# Fitting a nanobody to a bacterial CENP-V/GFA domain-containing protein

How can a binder cover exposed aromatic and aliphatic side chains while satisfying the charges and backbone groups between them? This site on a bacterial CENP-V/GFA domain-containing protein poses that problem, since burying a polar group is costly unless it finds a partner.

Target sequence: MTTYTGSCHCGAVRFEVEAEIDHVRVCDCSICSMRGALNVRVPKENLRLLTPWEDLSLYRWGSRTAKDYFCPRCGILPFRLPSDPTPRELREGVRPFDGWAVNVRCLQGIDFDSLPVRRIHGSRIRLEPT

Starting nanobody: QVQLVESGGGVVQPGRSLRLSCAASGFTFSDYAGGWYRQAPGKQRELVASIMLDIGLTNYADSVKGRFTISRDNSKNTMYLQMNSLKPEDTAVYYCATSDLGGGRRKRYWGQGTQVTVSS

Co-folded model of the target and the binder:
Amino acid sequence: MTTYTGSCHCGAVRFEVEAEIDHVRVCDCSICSMRGALNVRVPKENLRLLTPWEDLSLYRWGSRTAKDYFCPRCGILPFRLPSDPTPRELREGVRPFDGWAVNVRCLQGIDFDSLPVRRIHGSRIRLEPT
Amino acid sequence: QVQLVESGGGVVQPGRSLRLSCAASGFTFSDYAGGWYRQAPGKQRELVASIMLDIGLTNYADSVKGRFTISRDNSKNTMYLQMNSLKPEDTAVYYCATSDLGGGRRKRYWGQGTQVTVSS
Repeated sequence: MTTYTGSCHCGAVRFEVEAEIDHVRVCDCSICSMRGALNVRVPKENLRLLTPWEDLSLYRWGSRTAKDYFCPRCGILPFRLPSDPTPRELREGVRPFDGWAVNVRCLQGIDFDSLPVRRIHGSRIRLEPT
Repeated sequence: QVQLVESGGGVVQPGRSLRLSCAASGFTFSDYAGGWYRQAPGKQRELVASIMLDIGLTNYADSVKGRFTISRDNSKNTMYLQMNSLKPEDTAVYYCATSDLGGGRRKRYWGQGTQVTVSS
């Protein structure tokens, strides 16, 4: 277990993550692909916010079970709570995860380009209908 | 209409404890962050502790870490600040606040404040 310091680009959001980071996850859903995020999953208790929760903004989309937290000053989204699995995903063996997806690009001291990439098929999570 | 009402302030000796309560009405907590702030005479209002109200994750100012605990009871729409090992420098008016984090328009609501005095 290593403790990493993380932030948004402007520094208004700062946090620490305790994790063993041996790979990164890339989700192909519409929001994750637009953000270009490299995520690591950590237990809920392993992320510690160093700045007030009130300094974040929250975006919800799709099924609205995910919580996407971002810095409203610089727009960086350093971490999110992923969606619960859909019934289709449950049938296909996707398990619930109660924790954070942290964008490792926001962490200090990581050579994330050297890490193996695990691709996640989040494209089954649809954008909100019109 | 959002209303926040603080209670539990008072005068105490150093080393003692107080528990502040903030009763909320007029909204549900699902996308809100809550916080306790304080303002000493001649000083700017500062954050003491914050919490994501639906998931319970917290953040503390360094000056109170390990002594103060923020919590909430969503069934009562109430947020708390447990203040242990109080020091004279904790003397201030304490305000509860809540912020809607959704939708890009962040509106913050404030209580009226409750005085905490720590005197030798």

All structures here are computed models, and the binding outcomes are predictions drawn from them, not measurements. Residues are numbered sequentially along each chain, without an antibody numbering scheme. Every mutation is in the binder and is made on the best design so far.

## Mutant 1: L101→K

Problem: L101 in CDR3 lies against target E54 and shares a backbone hydrogen bond with target L58. What does lysine do here?

Solution: It is predicted to destabilize the complex, so leucine stays. No reliable pose emerges, but leucine's packing may be worth more than a positive charge near the glutamate.

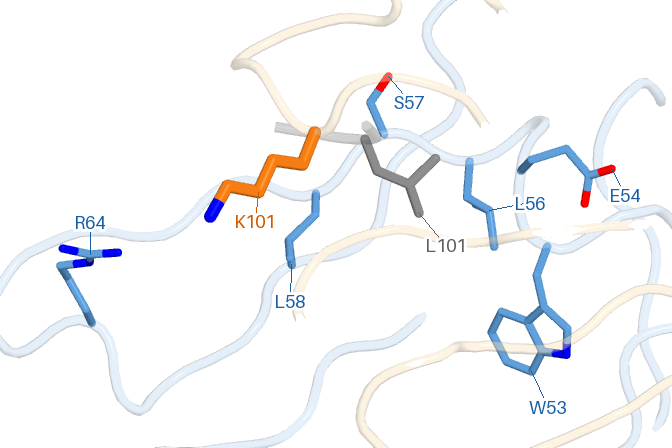
L101→K beside target E54, S57 and L58, with the old side chain gray, the new one orange and target residues blue. The close-ups each come from a single predicted structure, whose polar contacts are dashed; the description keeps to bonds found in a majority of the models.

## Mutant 2: D31→Y

Problem: D31 in CDR1 touches target L58 and forms a salt bridge with target R60. How does tyrosine compare?

Solution: The prediction is a less stable complex, and aspartate remains. The pose is uncertain; the lost charge or the ring's bulk could be responsible.

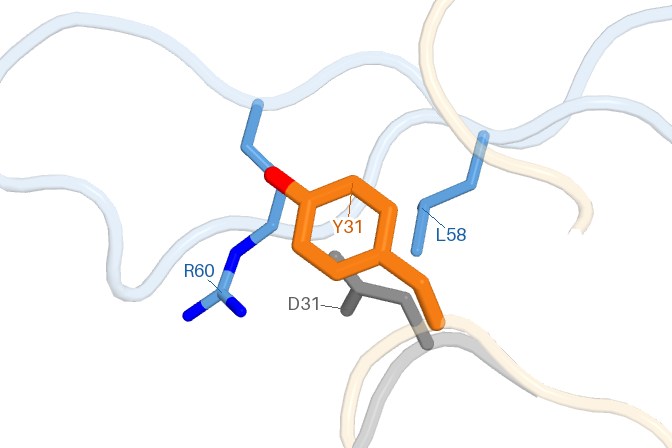
D31→Y with target L58 and R60.

## Mutant 3: L57→P

Problem: L57 in CDR2 rests on target W53 and W100, and its backbone hydrogen-bonds to W53. What follows from proline?

Solution: Proline is predicted to destabilize the complex and is dropped. Its contacts cannot be assigned, but it lacks an amide hydrogen and restricts the backbone, which may spoil the fit against the tryptophans.

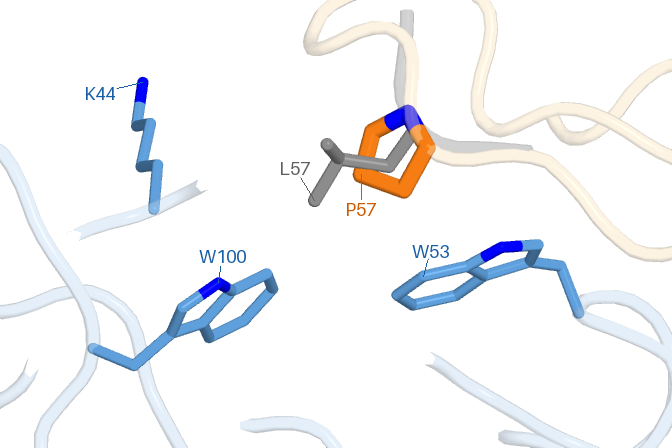
L57→P with target K44, W53 and W100.

## Mutant 4: S50→H

Problem: S50 in CDR2 sits against target P52 and W53, hydrogen-bonding to the latter's backbone. How does histidine fare?

Solution: The modelled complex is destabilized, so serine stays. With no dependable pose, one can only infer that the ring is too large to reproduce serine's close backbone contact.

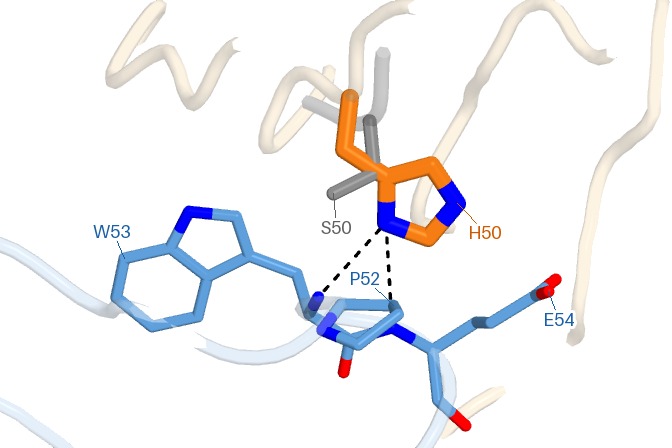
S50→H with target P52, W53 and E54.

## Mutant 5: S99→V

Problem: S99 in CDR3 contacts target E54. What happens with valine?

Solution: Valine is predicted to stabilize the complex and is carried forward. It meets the same glutamate, perhaps covering the nonpolar stem of that side chain better than serine does.

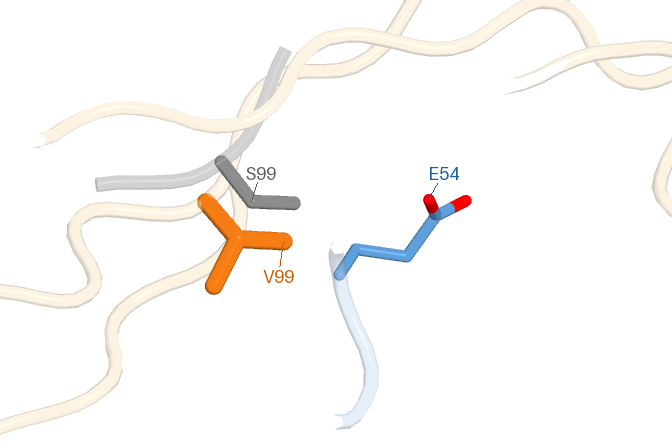
S99→V with target E54.

## Mutant 6: L57→W

Problem: Binder L57 leans on target W53 and W100, with a backbone hydrogen bond to W53. What does a third tryptophan do to this cluster?

Solution: It is predicted to destabilize the complex greatly and is discarded. No trustworthy pose is available. Taken with proline, the result suggests that leucine's shape matters beyond its hydrophobicity.

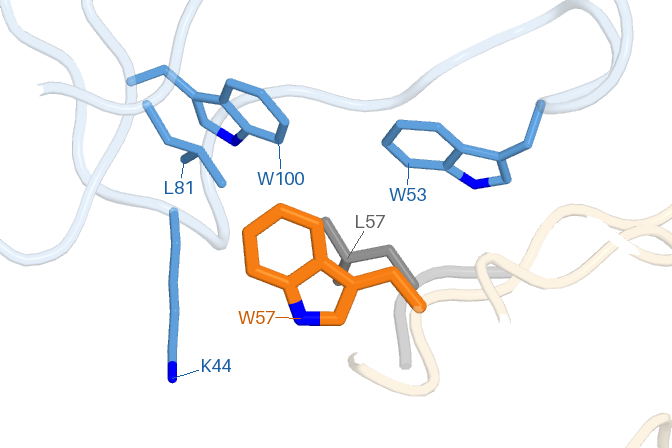
L57→W with target K44, W53, L81 and W100.

## Mutant 7: D31→F

Problem: Binder D31 touches target L58 and R60, pairing with the arginine's charge. How does phenylalanine compare?

Solution: Destabilization is predicted, and aspartate is retained. The pose is again unresolved, but tyrosine's hydroxyl now seems an unlikely culprit, since both rings fare poorly.

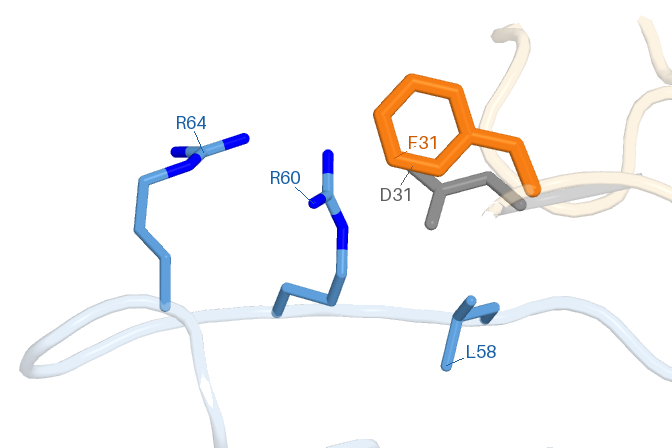
D31→F with target L58, R60 and R64.

## Mutant 8: I55→F

Problem: I55 in CDR2 makes a nonpolar contact with target L81. What is the effect of phenylalanine?

Solution: A large predicted loss of complex stability leaves isoleucine in place. The model gives no clear placement; a broad, rigid ring may not fit where a branched chain does.

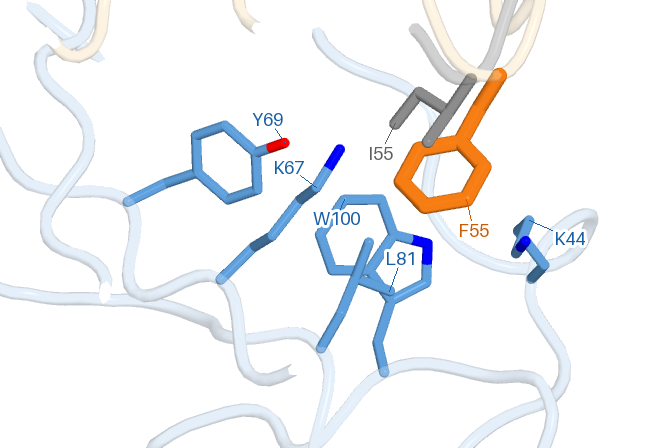
I55→F with target Y69, L81 and W100.

## Mutant 9: M52→N

Problem: M52 in CDR2 lies against target W53 and Y69. How does the shorter, polar asparagine fare?

Solution: This mutation is predicted to stabilize the complex and joins V99 in the best design so far. N52 still touches W53 and now hydrogen-bonds to Y69, probably benefiting from a polar partner on an aromatic surface.

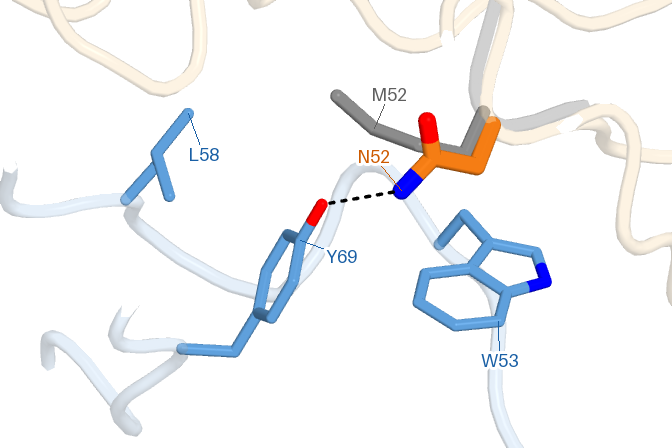
M52→N with target W53, L58 and Y69.

## Mutant 10: G104→F

Problem: G104 in CDR3 has no lasting contact with the target. What does adding a ring do?

Solution: Predicted stability is essentially unchanged, and glycine stays. Phenylalanine finds no consistent partner either, so this position seems to lie outside the interface.

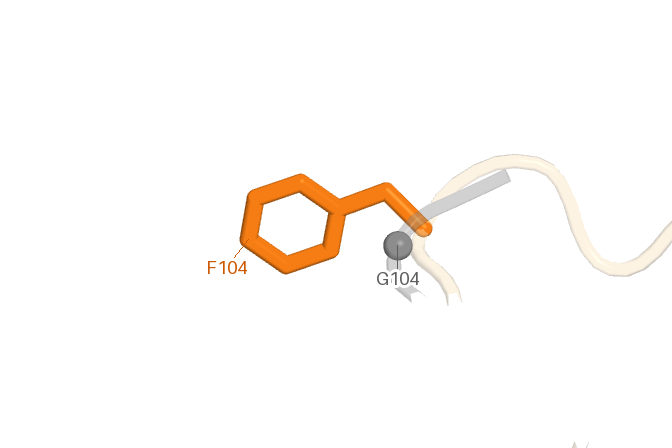
G104→F, with no target residue near enough to draw.

## Mutant 11: D31→I

Problem: Binder D31 still contacts target L58 and forms its salt bridge with target R60. What about isoleucine?

Solution: The complex is predicted to be about as stable as before, and the mutation is not adopted. I31 only grazes R60. Elsewhere, binder G35 and N59 gain hydrogen bonds to target E54 and T51, respectively, and binder R108 pairs with target D55, while binder L101 loses its packing on target E54 and S57. The salt bridge at position 31 thus appears dispensable, perhaps through compensation. Ring shape may explain the earlier results, although the surrounding design has also changed.

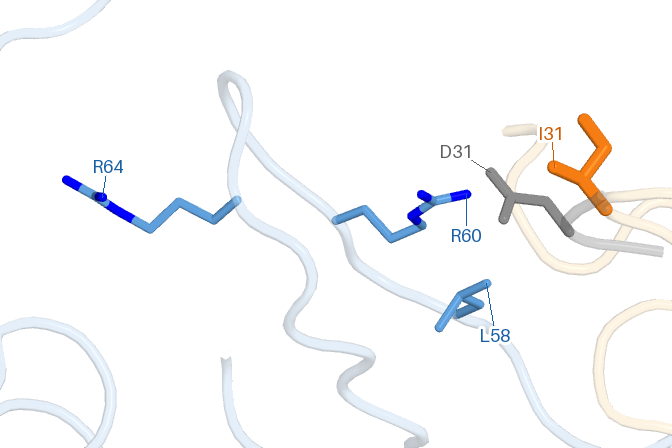
D31→I with target L58, R60 and R64.

## Mutant 12: N52→R

Problem: Binder N52 touches target W53 and hydrogen-bonds to target Y69. How does arginine compare?

Solution: Arginine is predicted to destabilize the complex severely, so asparagine stays. R52 contacts both rings and keeps the hydrogen bond, but comes close to target R60. Repulsion, which neutral methionine and asparagine avoid, is the likely cost.

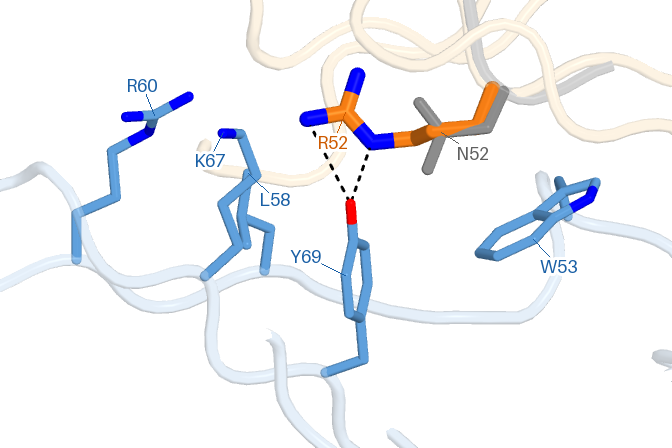
N52→R with target W53, R60 and Y69.

## Mutant 13: L101→R

Problem: Binder L101 now rests against target E54 and S57, with its backbone bonded to that of target L58. What does arginine do?

Solution: The computed complex is less stable, and leucine is kept. R101 holds no steady contact and binder D31 loses target L58, although binder N59 gains a hydrogen bond to target T51. As with lysine, a long cation seems unable to seat this loop, possibly because target arginines lie nearby.

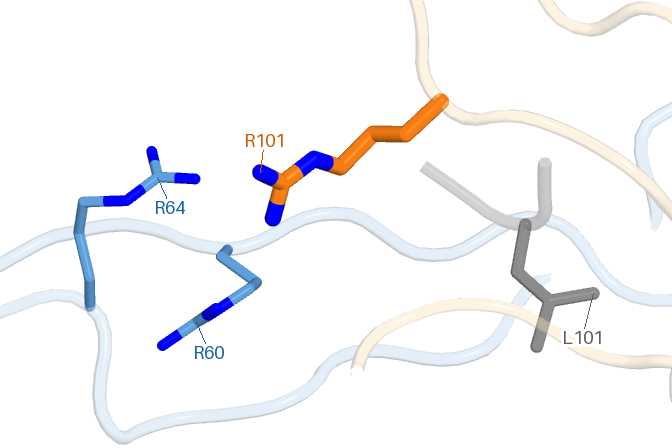
L101→R with target R60 and R64, the old binder overlaid on the new pose.

## Mutant 14: T58→S

Problem: T58 in CDR2 only brushes target W53. What comes of removing its methyl group?

Solution: Serine is predicted to stabilize the complex and is carried forward. Its own contact remains marginal, while binder N59 gains a hydrogen bond to the backbone of target T51. That bond also appears in mutants that bring no improvement, so the contacts do not fully explain the gain.

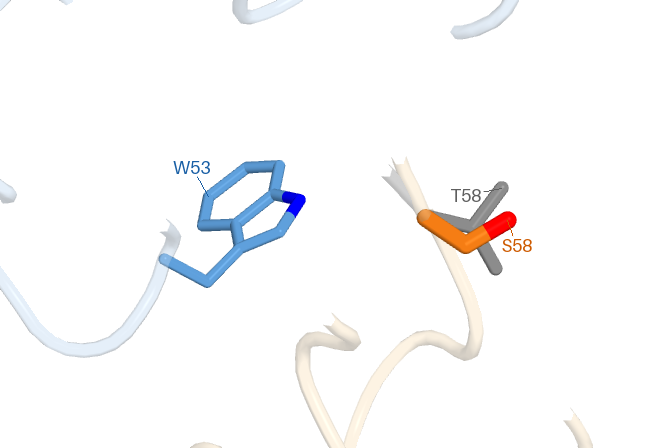
T58→S with target W53.

## Mutant 15: S50→V

Problem: Binder S50 touches target P52 and hydrogen-bonds to target E54 and the backbone of target W53. How does valine fare?

Solution: It is predicted to destabilize the complex, so serine remains. V50 presses against W53 and E54 without either hydrogen bond. Binder I55 and N59 gain contacts around W53, but binder A33 loses its packing there and binder L57 its backbone hydrogen bond. Together with histidine, this points to a need for a small hydroxyl-bearing side chain.

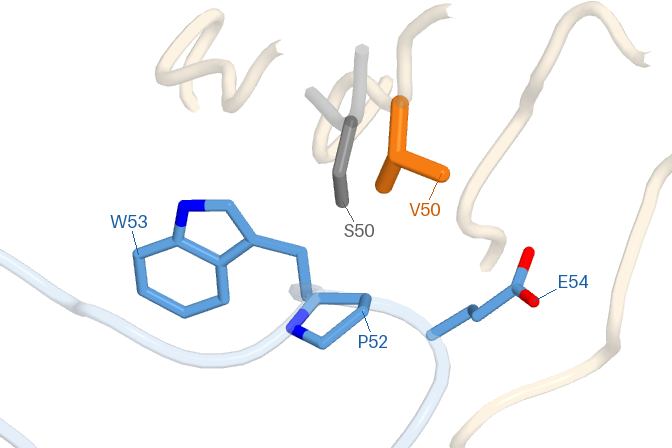
S50→V with target P52, W53 and E54.

## What this target wants

The best design overall carries M52→N/T58→S/S99→V and is predicted to form a far more stable complex than the starting nanobody.

Final sequence: QVQLVESGGGVVQPGRSLRLSCAASGFTFSDYAGGWYRQAPGKQRELVASINLDIGLSNYADSVKGRFTISRDNSKNTMYLQMNSLKPEDTAVYYCATVDLGGGRRKRYWGQGTQVTVSS

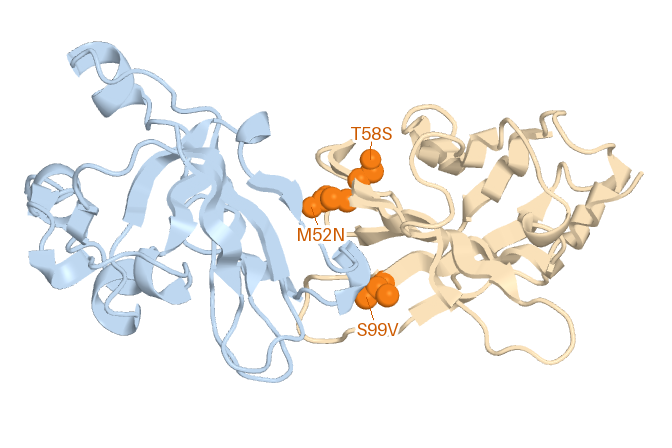
The final complex, with the target pale blue, the binder pale orange and side chains that differ from the start as orange spheres.

The predictions favor a binder that surrounds target W53 and E54 with compact side chains. In CDR2, that means serine at 50 for hydrogen bonds, a neutral amide at 52 for target Y69, and aliphatic I55 and L57 on the patch formed by target W53, L81 and W100. Serine is preferred to threonine at 58. In CDR3, nonpolar V99 and L101 cover target E54, while binder Y37, R106 and R108 supply its polar partners. Those three are untested by mutation, as are binder D54, paired with target K67, and binder N59, bonded to the target backbone. Binder position 31 accepts aspartate or isoleucine.

The predictions disfavor aromatic rings at binder positions 31, 55 and 57, proline at 57, histidine or valine at 50, and positive charges at 52 or 101.